# Designing a nanobody against a DUF4258 domain-containing protein

The target is a bacterial DUF4258 domain-containing protein: MLHDIREKIGRRQYEFSRHALDRMIIRDISVAEIEEAIQNSAKIIEDYPENKYGPSCLILGLTDAGRPLHIQCSHPTRTLLKIITVYEPNPMFWIGWRVRKGGKVH

The starting nanobody, numbered sequentially along its chain, is: QWQLVESGGGLVQAGGSLRLSCTASGFTFSLYFMGWYRQTAGNEREWVAFITNRGYTQYADSVKGRFTISRDNAKNTVYLQMNSLKPEDTAVYYCAANNLLISPEIHWGQGTPVTVSS

Folding the sequences together gives this model.
């Protein structure tokens, strides 16, 4: 799955949701940073095969500068990959940038 | 064996400064993300800052502009420079290490107490 996602990114066969575009502006995340994160050191950390808007997954990757990003995208089963959302993971909500904190107390 | 040892904590007046250090052993330090967390009695640990293996930094909103995280890979050491300290910065400060692409496990130090008096 990750190989096919990287291939679509490299061929520019992807689009952004409106939500992703809004978050990129608010969080100061560029298209280049998203492409770097997917191509360089990406790992699929969650899979959502039963999403009601179609299957999707969550990718953890690092930009060239070492900035960690979470990128939610569609599975690469359609011609265009959809970037659903993007953000810099907050360690208040993520253990090791990839494990969701389950509760309010540890 | 993994080991993280914090130092530099203590008592300081509001408006003052402290520099925390954390020396690591038992792993390849330059490959790890390093961070600082803090904890007050009865509360969960709160993230303060991190620095990636490539030097990218991020801070909790409550400390931005006052705290600076840095690392010295030659000394296996991460630092937290704390300036303009406030009484609400009083906590036990913990060093944390994680290899982002291998495991979600966070390695913790024993903690160093910081007290900021008014």
């Amino acid at each position: 799955m990750l190989h096919d996602i990287r291939e679509k990114i490299g061929r520019r066969q992807y689009e952004f949701s409106r939500h992703a575009l809004d978050r990129m502006i608010i969080r100061d995340i560029s298209v280049a940073e998203i492409e770097e994160a997917i191509q360089n050191s990406a790992k699929i950390i969650e899979d959502y095969p039963e999403n009601k808007y179609g299957p999707s997954c969550l990718i953890l990757g690092l930009t060239d500068a070492g900035r960690p990003l979470h990128i939610q995208c569609s599975h690469p089963t359609r011609t265009l990959l959809k970037i659903i959302t993007v953000y810099e993971p907050n360690p208040m909500f993520w253990i090791g940038w990839r494990v969701r904190k389950g509760g309010k107390v540890h | 064996q993994w080991q993280l040892v914090e130092s530099g904590g203590g008592l300081v007046q509001a408006g003052g400064s402290l520099r925390l250090s954390c020396t690591a052993s038992g792993f390849t330090f330059s490959l790890y993300f390093m961070g600082w967390y803090r904890q007050t009695a009865g509360n969960e640990r709160e993230w303060v800052a991190f620095i990636t293996n490539r030097g990218y930094t991020q801070y909790a909103d409550s400390v931005k502009g006052r705290f600076t995280i840095s690392r010295d890979n030659a000394k296996n050491t991460v630092y937290l420079q704390m300036n303009s300290l406030k009484p609400e910065d009083t906590a036990v400060y913990y060093c944390a290490a994680n290899n982002l692409l291998i495991s979600p496990e966070i390695h913790w130090g024993q903690g160093t107490p910081v007290t900021v008096s008014s």

Every structure and binding outcome described here is computed rather than measured.

## The CDR3 and CDR2 loops

Round 1. What does S103N, in the binder's CDR3, do to binding?

Prediction: Reduced binding. Neither the starting design nor the variant can be placed reliably on the target, so contacts cannot explain the loss. The starting design remains the current lead.

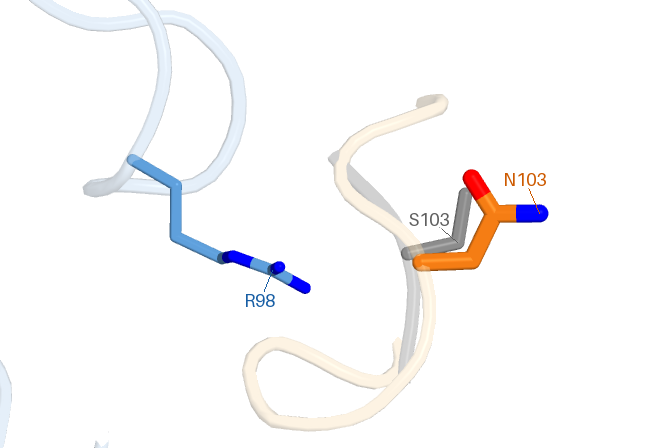
S103N near target Arg98, with the old side chain in gray, the new one in orange and the target in blue. The close-ups each come from a single predicted structure, whose polar contacts are dashed; the discussion ignores those that don't recur across predictions.

Round 2. Does T52N, in CDR2, bind better or worse than the current lead?

Prediction: Worse. Asparagine replaces a branched, hydroxyl-bearing side chain with an amide, but neither version docks convincingly, leaving the cause unknown. The binder keeps Thr52.

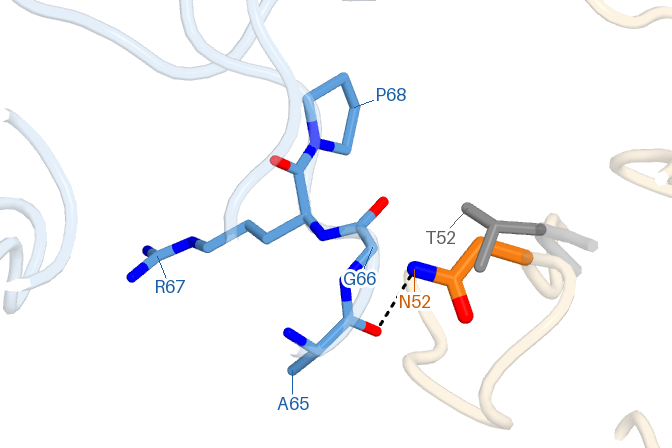
T52N with target Ala65, Gly66, Arg67 and Pro68.

Round 3. Is Q58K, in CDR2, beneficial, detrimental or neutral?

Prediction: Strongly beneficial. The binder now adopts a well-defined position, with its Lys58 lying against target Glu88 and forming a salt bridge. Glutamine cannot supply this charge pairing, which plausibly anchors the complex. Q58K is carried forward.

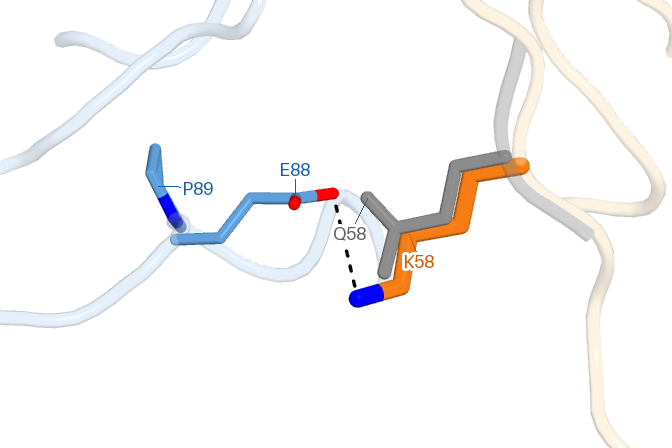
Q58K with target Glu88 and Pro89.

Round 4. Does L100P, in CDR3, bind less or more avidly than the current lead?

Prediction: Far more avidly. Binder Leu100 touches target Leu60, Leu62 and Trp97 and makes a backbone hydrogen bond to target Arg98. Proline keeps all but the Leu62 contact. Binder Leu101 also reaches target Ala42, while binder Trp47 leaves target Met92. Proline's ring may hold the loop in a shape that suits this hydrophobic patch. L100P joins the lead.

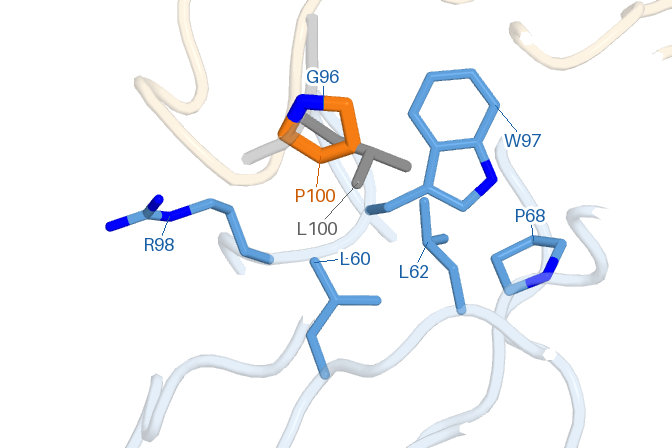
L100P with target Leu60, Leu62, Trp97 and Arg98.

Round 5. How does Y56N, in CDR2, affect binding?

Prediction: Greatly reduced binding. Binder Tyr56 rests against target Gly66, Arg67, Pro68 and Glu88, hydrogen bonding to the last. With asparagine, the binder has no dependable placement. The short amide probably cannot replace the ring's breadth and the hydroxyl's reach. Tyr56 stays.

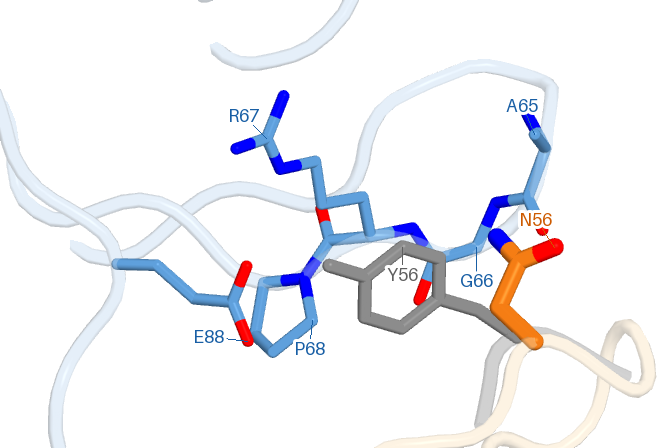
Y56N laid onto the earlier design's pose, with target Gly66, Arg67, Pro68 and Glu88.

## CDR3 beside target Arg98

Round 6. Does the S103G variant bind the target better or worse than the current lead?

Prediction: Neither; binding looks about equal. Serine and glycine both only graze target Arg98, suggesting that the serine side chain contributes little. Binder Ile106 gains contact with target Ile95, while binder Pro104 loses target Arg98. The change is not kept.

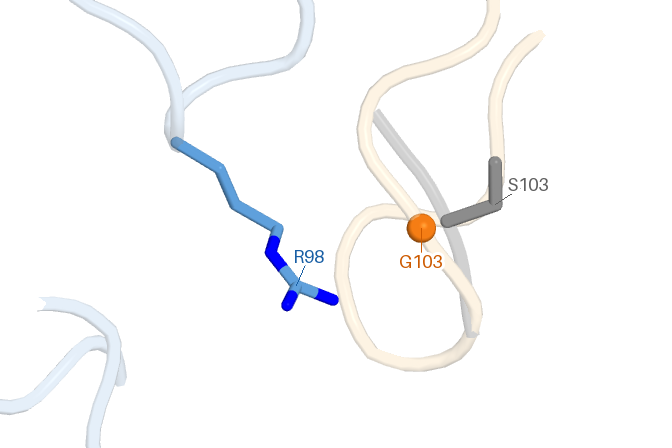
S103G beside target Arg98.

Round 7. Which label fits I102E: beneficial, detrimental or neutral?

Prediction: Neutral. Glutamate could in principle pair with target Arg98, but like isoleucine it merely brushes that residue, and no salt bridge forms. Binder Leu101 picks up target Leu60 without evident benefit. The lead retains Ile102.

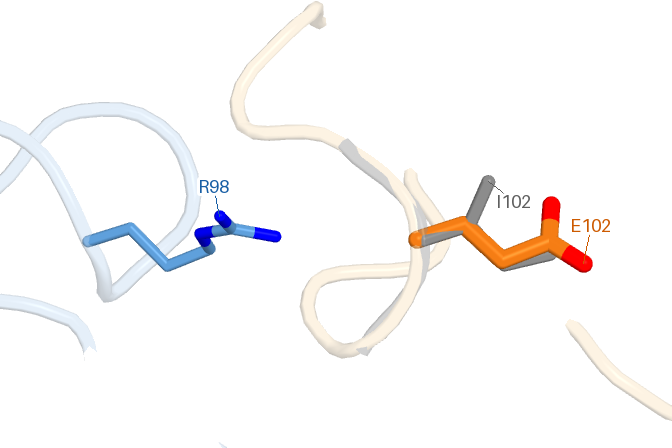
I102E beside target Arg98.

## The surface around target Trp97 and Leu62

Round 8. Does F50I, in CDR2, hold the target less or more avidly than the current lead?

Prediction: Far less avidly. Binder Phe50 spans target Pro68, Pro91 and Trp97, whereas isoleucine misses Pro68. Its binder neighbours shift too: Phe33 loses target Pro68, Thr52 trades target Gly66 for Pro68 and Trp97, and Arg54 moves a hydrogen bond from the target's Asp64 backbone to Ser41. A flat aromatic face probably fits among the proline and tryptophan rings better than a smaller, branched group. Phe50 stays.

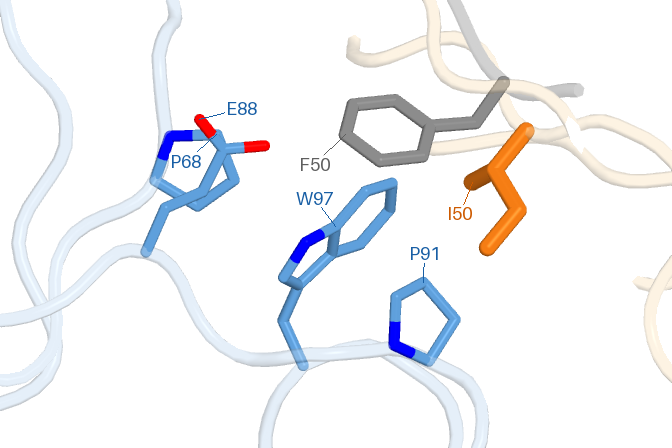
F50I with target Pro68, Pro91 and Trp97.

Round 9. What is the binding consequence of P100N?

Prediction: Greatly reduced binding. Asparagine retains proline's contact with target Leu60 and the backbone hydrogen bond to target Arg98, but loses Trp97. Binder Leu101 comes away from target Ala42 and Leu62, although binder Trp47 regains target Met92. A more flexible, polar residue seems to seat CDR3 poorly on this nonpolar surface. The lead keeps Pro100.

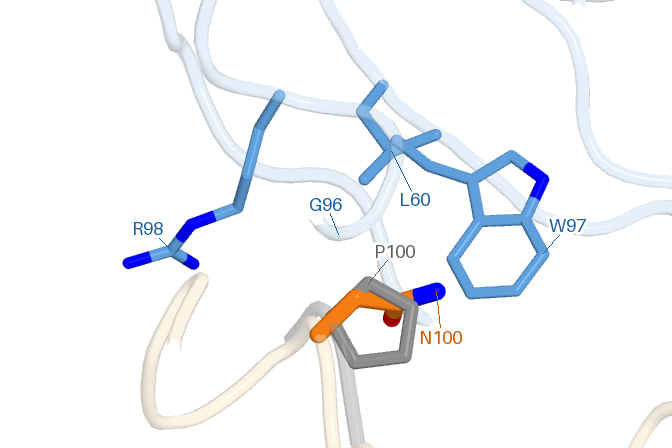
P100N with target Leu60, Gly96, Trp97 and Arg98.

Round 10. With both F33I in CDR1 and P100W in CDR3, does the nanobody bind the target better or worse than the current lead?

Prediction: Worse. Binder Phe33 touches target Leu62, Pro68 and Trp97, while isoleucine reaches only Trp97. Binder Trp100 keeps proline's contacts and adds packing against target Ser41, Leu62 and Arg98. Among other shifts, binder Leu101 loses target Ala42 and Leu62, and binder Asn98 loses target Trp97. The missing phenyl ring, a disturbed CDR3 or both could be responsible. Neither change is kept.

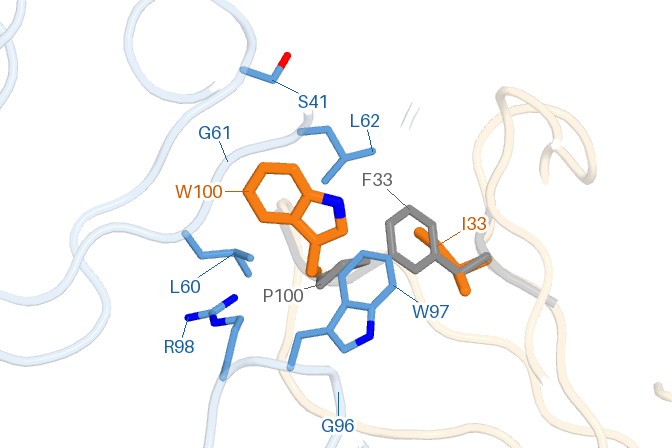
F33I and P100W with target Ser41, Leu60, Leu62, Trp97 and Arg98.

Round 11. Is the CDR3 pair L101F and I102W beneficial, detrimental or neutral?

Prediction: Beneficial. Binder Leu101 covers target Ser41, Ala42 and Leu62, and phenylalanine extends this to Leu60 and Gly61. Binder Trp102, like isoleucine, hardly meets target Arg98. Target Pro68 passes from binder Phe33 to Thr52, and binder Ile106 gains target Gly96. The contacts suggest that broader packing by Phe101 matters more, but neither change is tested alone. Both enter the lead.

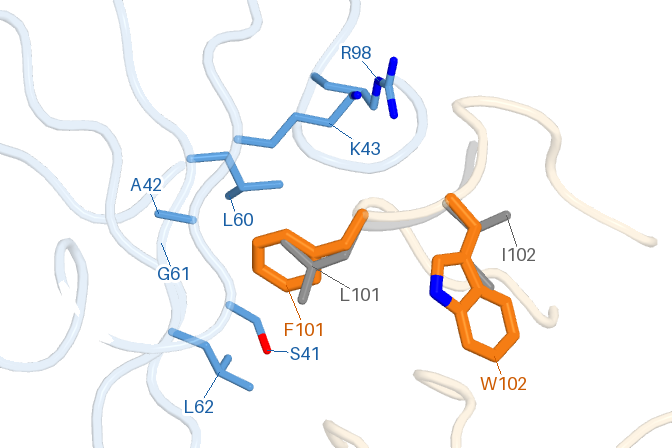
L101F and I102W with target Ser41, Ala42, Leu60, Gly61, Leu62 and Arg98.

Round 12. Does F50K bind less or more avidly than the current lead?

Prediction: Far less avidly. The variant no longer docks in a trustworthy way. Lysine removes the ring that meets target Pro68, Pro91 and Trp97, and would put a charge among them. As with F50I, the result suggests a need for aromatic packing. The binder keeps Phe50.

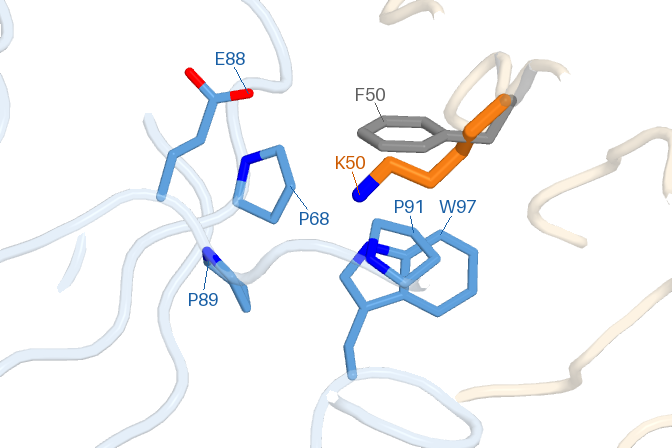
F50K laid onto the earlier design's pose, with target Pro68, Pro91 and Trp97.

Round 13. What does N98D, in CDR3, do to binding?

Prediction: Greatly reduced binding. Binder Asn98 lies against target Trp97, whereas aspartate forms a salt bridge with target Arg98. That arginine gains a backbone hydrogen bond with binder Ser103, but loses the one with Pro100 and its contact with Pro104. The new charge may draw the arginine out of a more useful arrangement, so a salt bridge is not automatically a gain. The lead keeps Asn98.

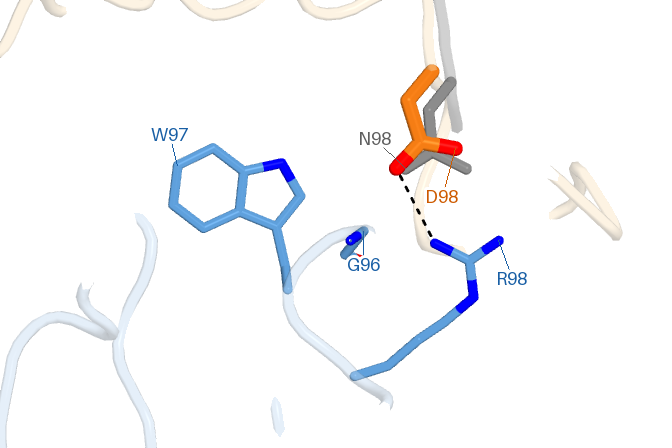
N98D with target Gly96, Trp97 and Arg98.

## CDR2 beside target Glu88

Round 14. Is binding better or worse with Y56K than with the current lead?

Prediction: Far worse. Although lysine might pair with target Glu88, the variant finds no reliable binding position. Together with Y56N, this suggests that polarity or charge cannot substitute for tyrosine's packing along target Gly66 to Pro68 and its hydrogen bond to Glu88. The binder keeps Tyr56.

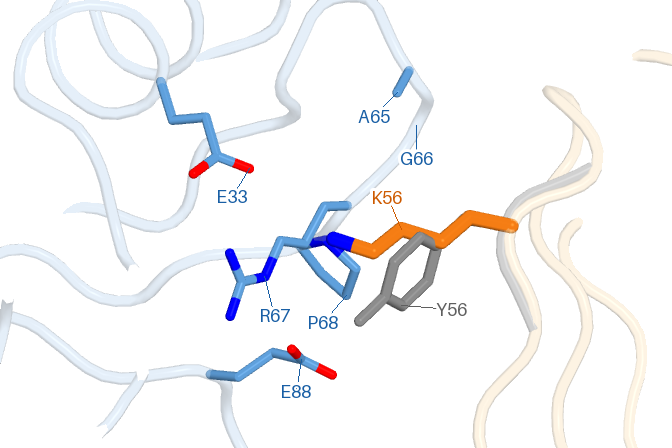
Y56K laid onto the earlier design's pose, with target Gly66, Arg67, Pro68 and Glu88.

## The CDR1 and CDR3 loops

Round 15. Are L31S in CDR1 and N98G in CDR3 jointly beneficial, detrimental or neutral?

Prediction: Detrimental. Binder position 31 has no lasting target contact as either residue, while Gly98 gives up asparagine's contact with target Trp97. Binder Pro100 gains packing against target Arg98, but binder Lys58 and Pro104 lose theirs against target Glu88 and Val99, respectively. Glycine's missing side chain and added flexibility are the likelier cause, though the pair cannot establish this. Neither change is kept.

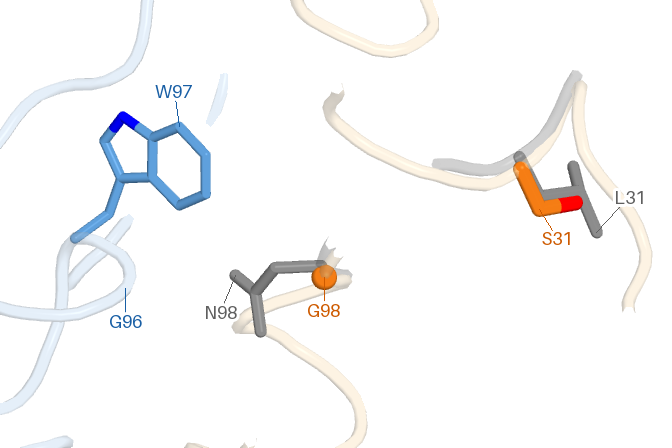
L31S and N98G, with target Gly96 and Trp97 drawn.

Round 16. Does F101E bind less or more avidly than the current lead?

Prediction: Less avidly. Glutamate touches and hydrogen bonds to target Ser41 and makes a backbone hydrogen bond to target Lys43, but abandons phenylalanine's contacts with Ala42, Leu60, Gly61 and Leu62. Among other shifts, binder Pro100 loses target Leu60. The polar bonds apparently do not repay the lost hydrophobic packing. The lead keeps Phe101.

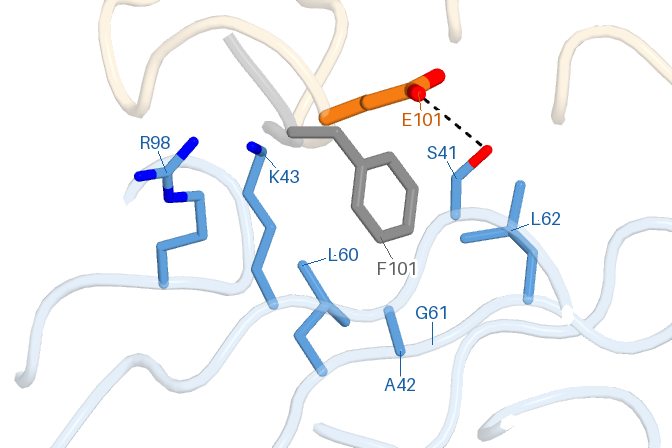
F101E with target Ser41, Ala42, Lys43, Leu60, Gly61 and Leu62.

## The whole interface

The best design, from round 11, carries Q58K, L100P, L101F and I102W and is predicted to bind far better than the start: QWQLVESGGGLVQAGGSLRLSCTASGFTFSLYFMGWYRQTAGNEREWVAFITNRGYTKYADSVKGRFTISRDNAKNTVYLQMNSLKPEDTAVYYCAANNPFWSPEIHWGQGTPVTVSS

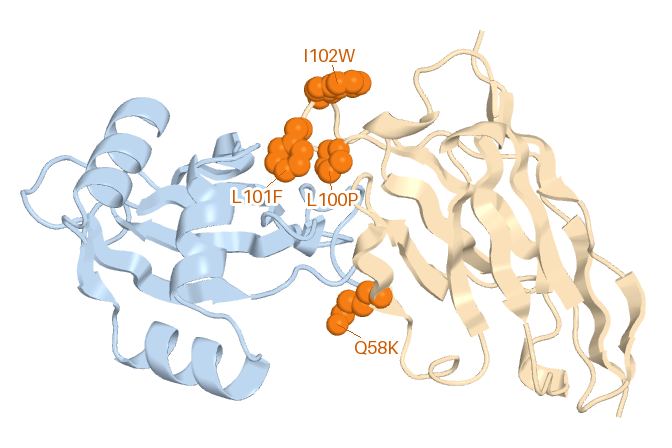
The final complex, with the target pale blue, the binder pale orange and side chains that differ from the start as orange spheres.

In the binder's CDR2, the predictions favor a positive Lys58 opposite target Glu88, an aromatic Phe50 among target Pro68, Pro91 and Trp97, and Tyr56 for both packing and hydrogen bonding. Binder Thr52 and Arg54 add hydrogen bonds to the target backbone, while Phe33 in CDR1 covers target Leu62 and Trp97.

In CDR3, they favor a neutral Asn98 against target Trp97, a rigid Pro100 against target Leu60 and Trp97, and a large hydrophobic residue such as Phe101 over target Ala42 and Leu60 to Leu62. Binder positions 102 and 103 contribute little direct contact.

The predictions argue against removing the rings at binder positions 50 and 56, making position 100 flexible and polar, or placing a negative charge at 98 or 101, even where it creates new polar bonds.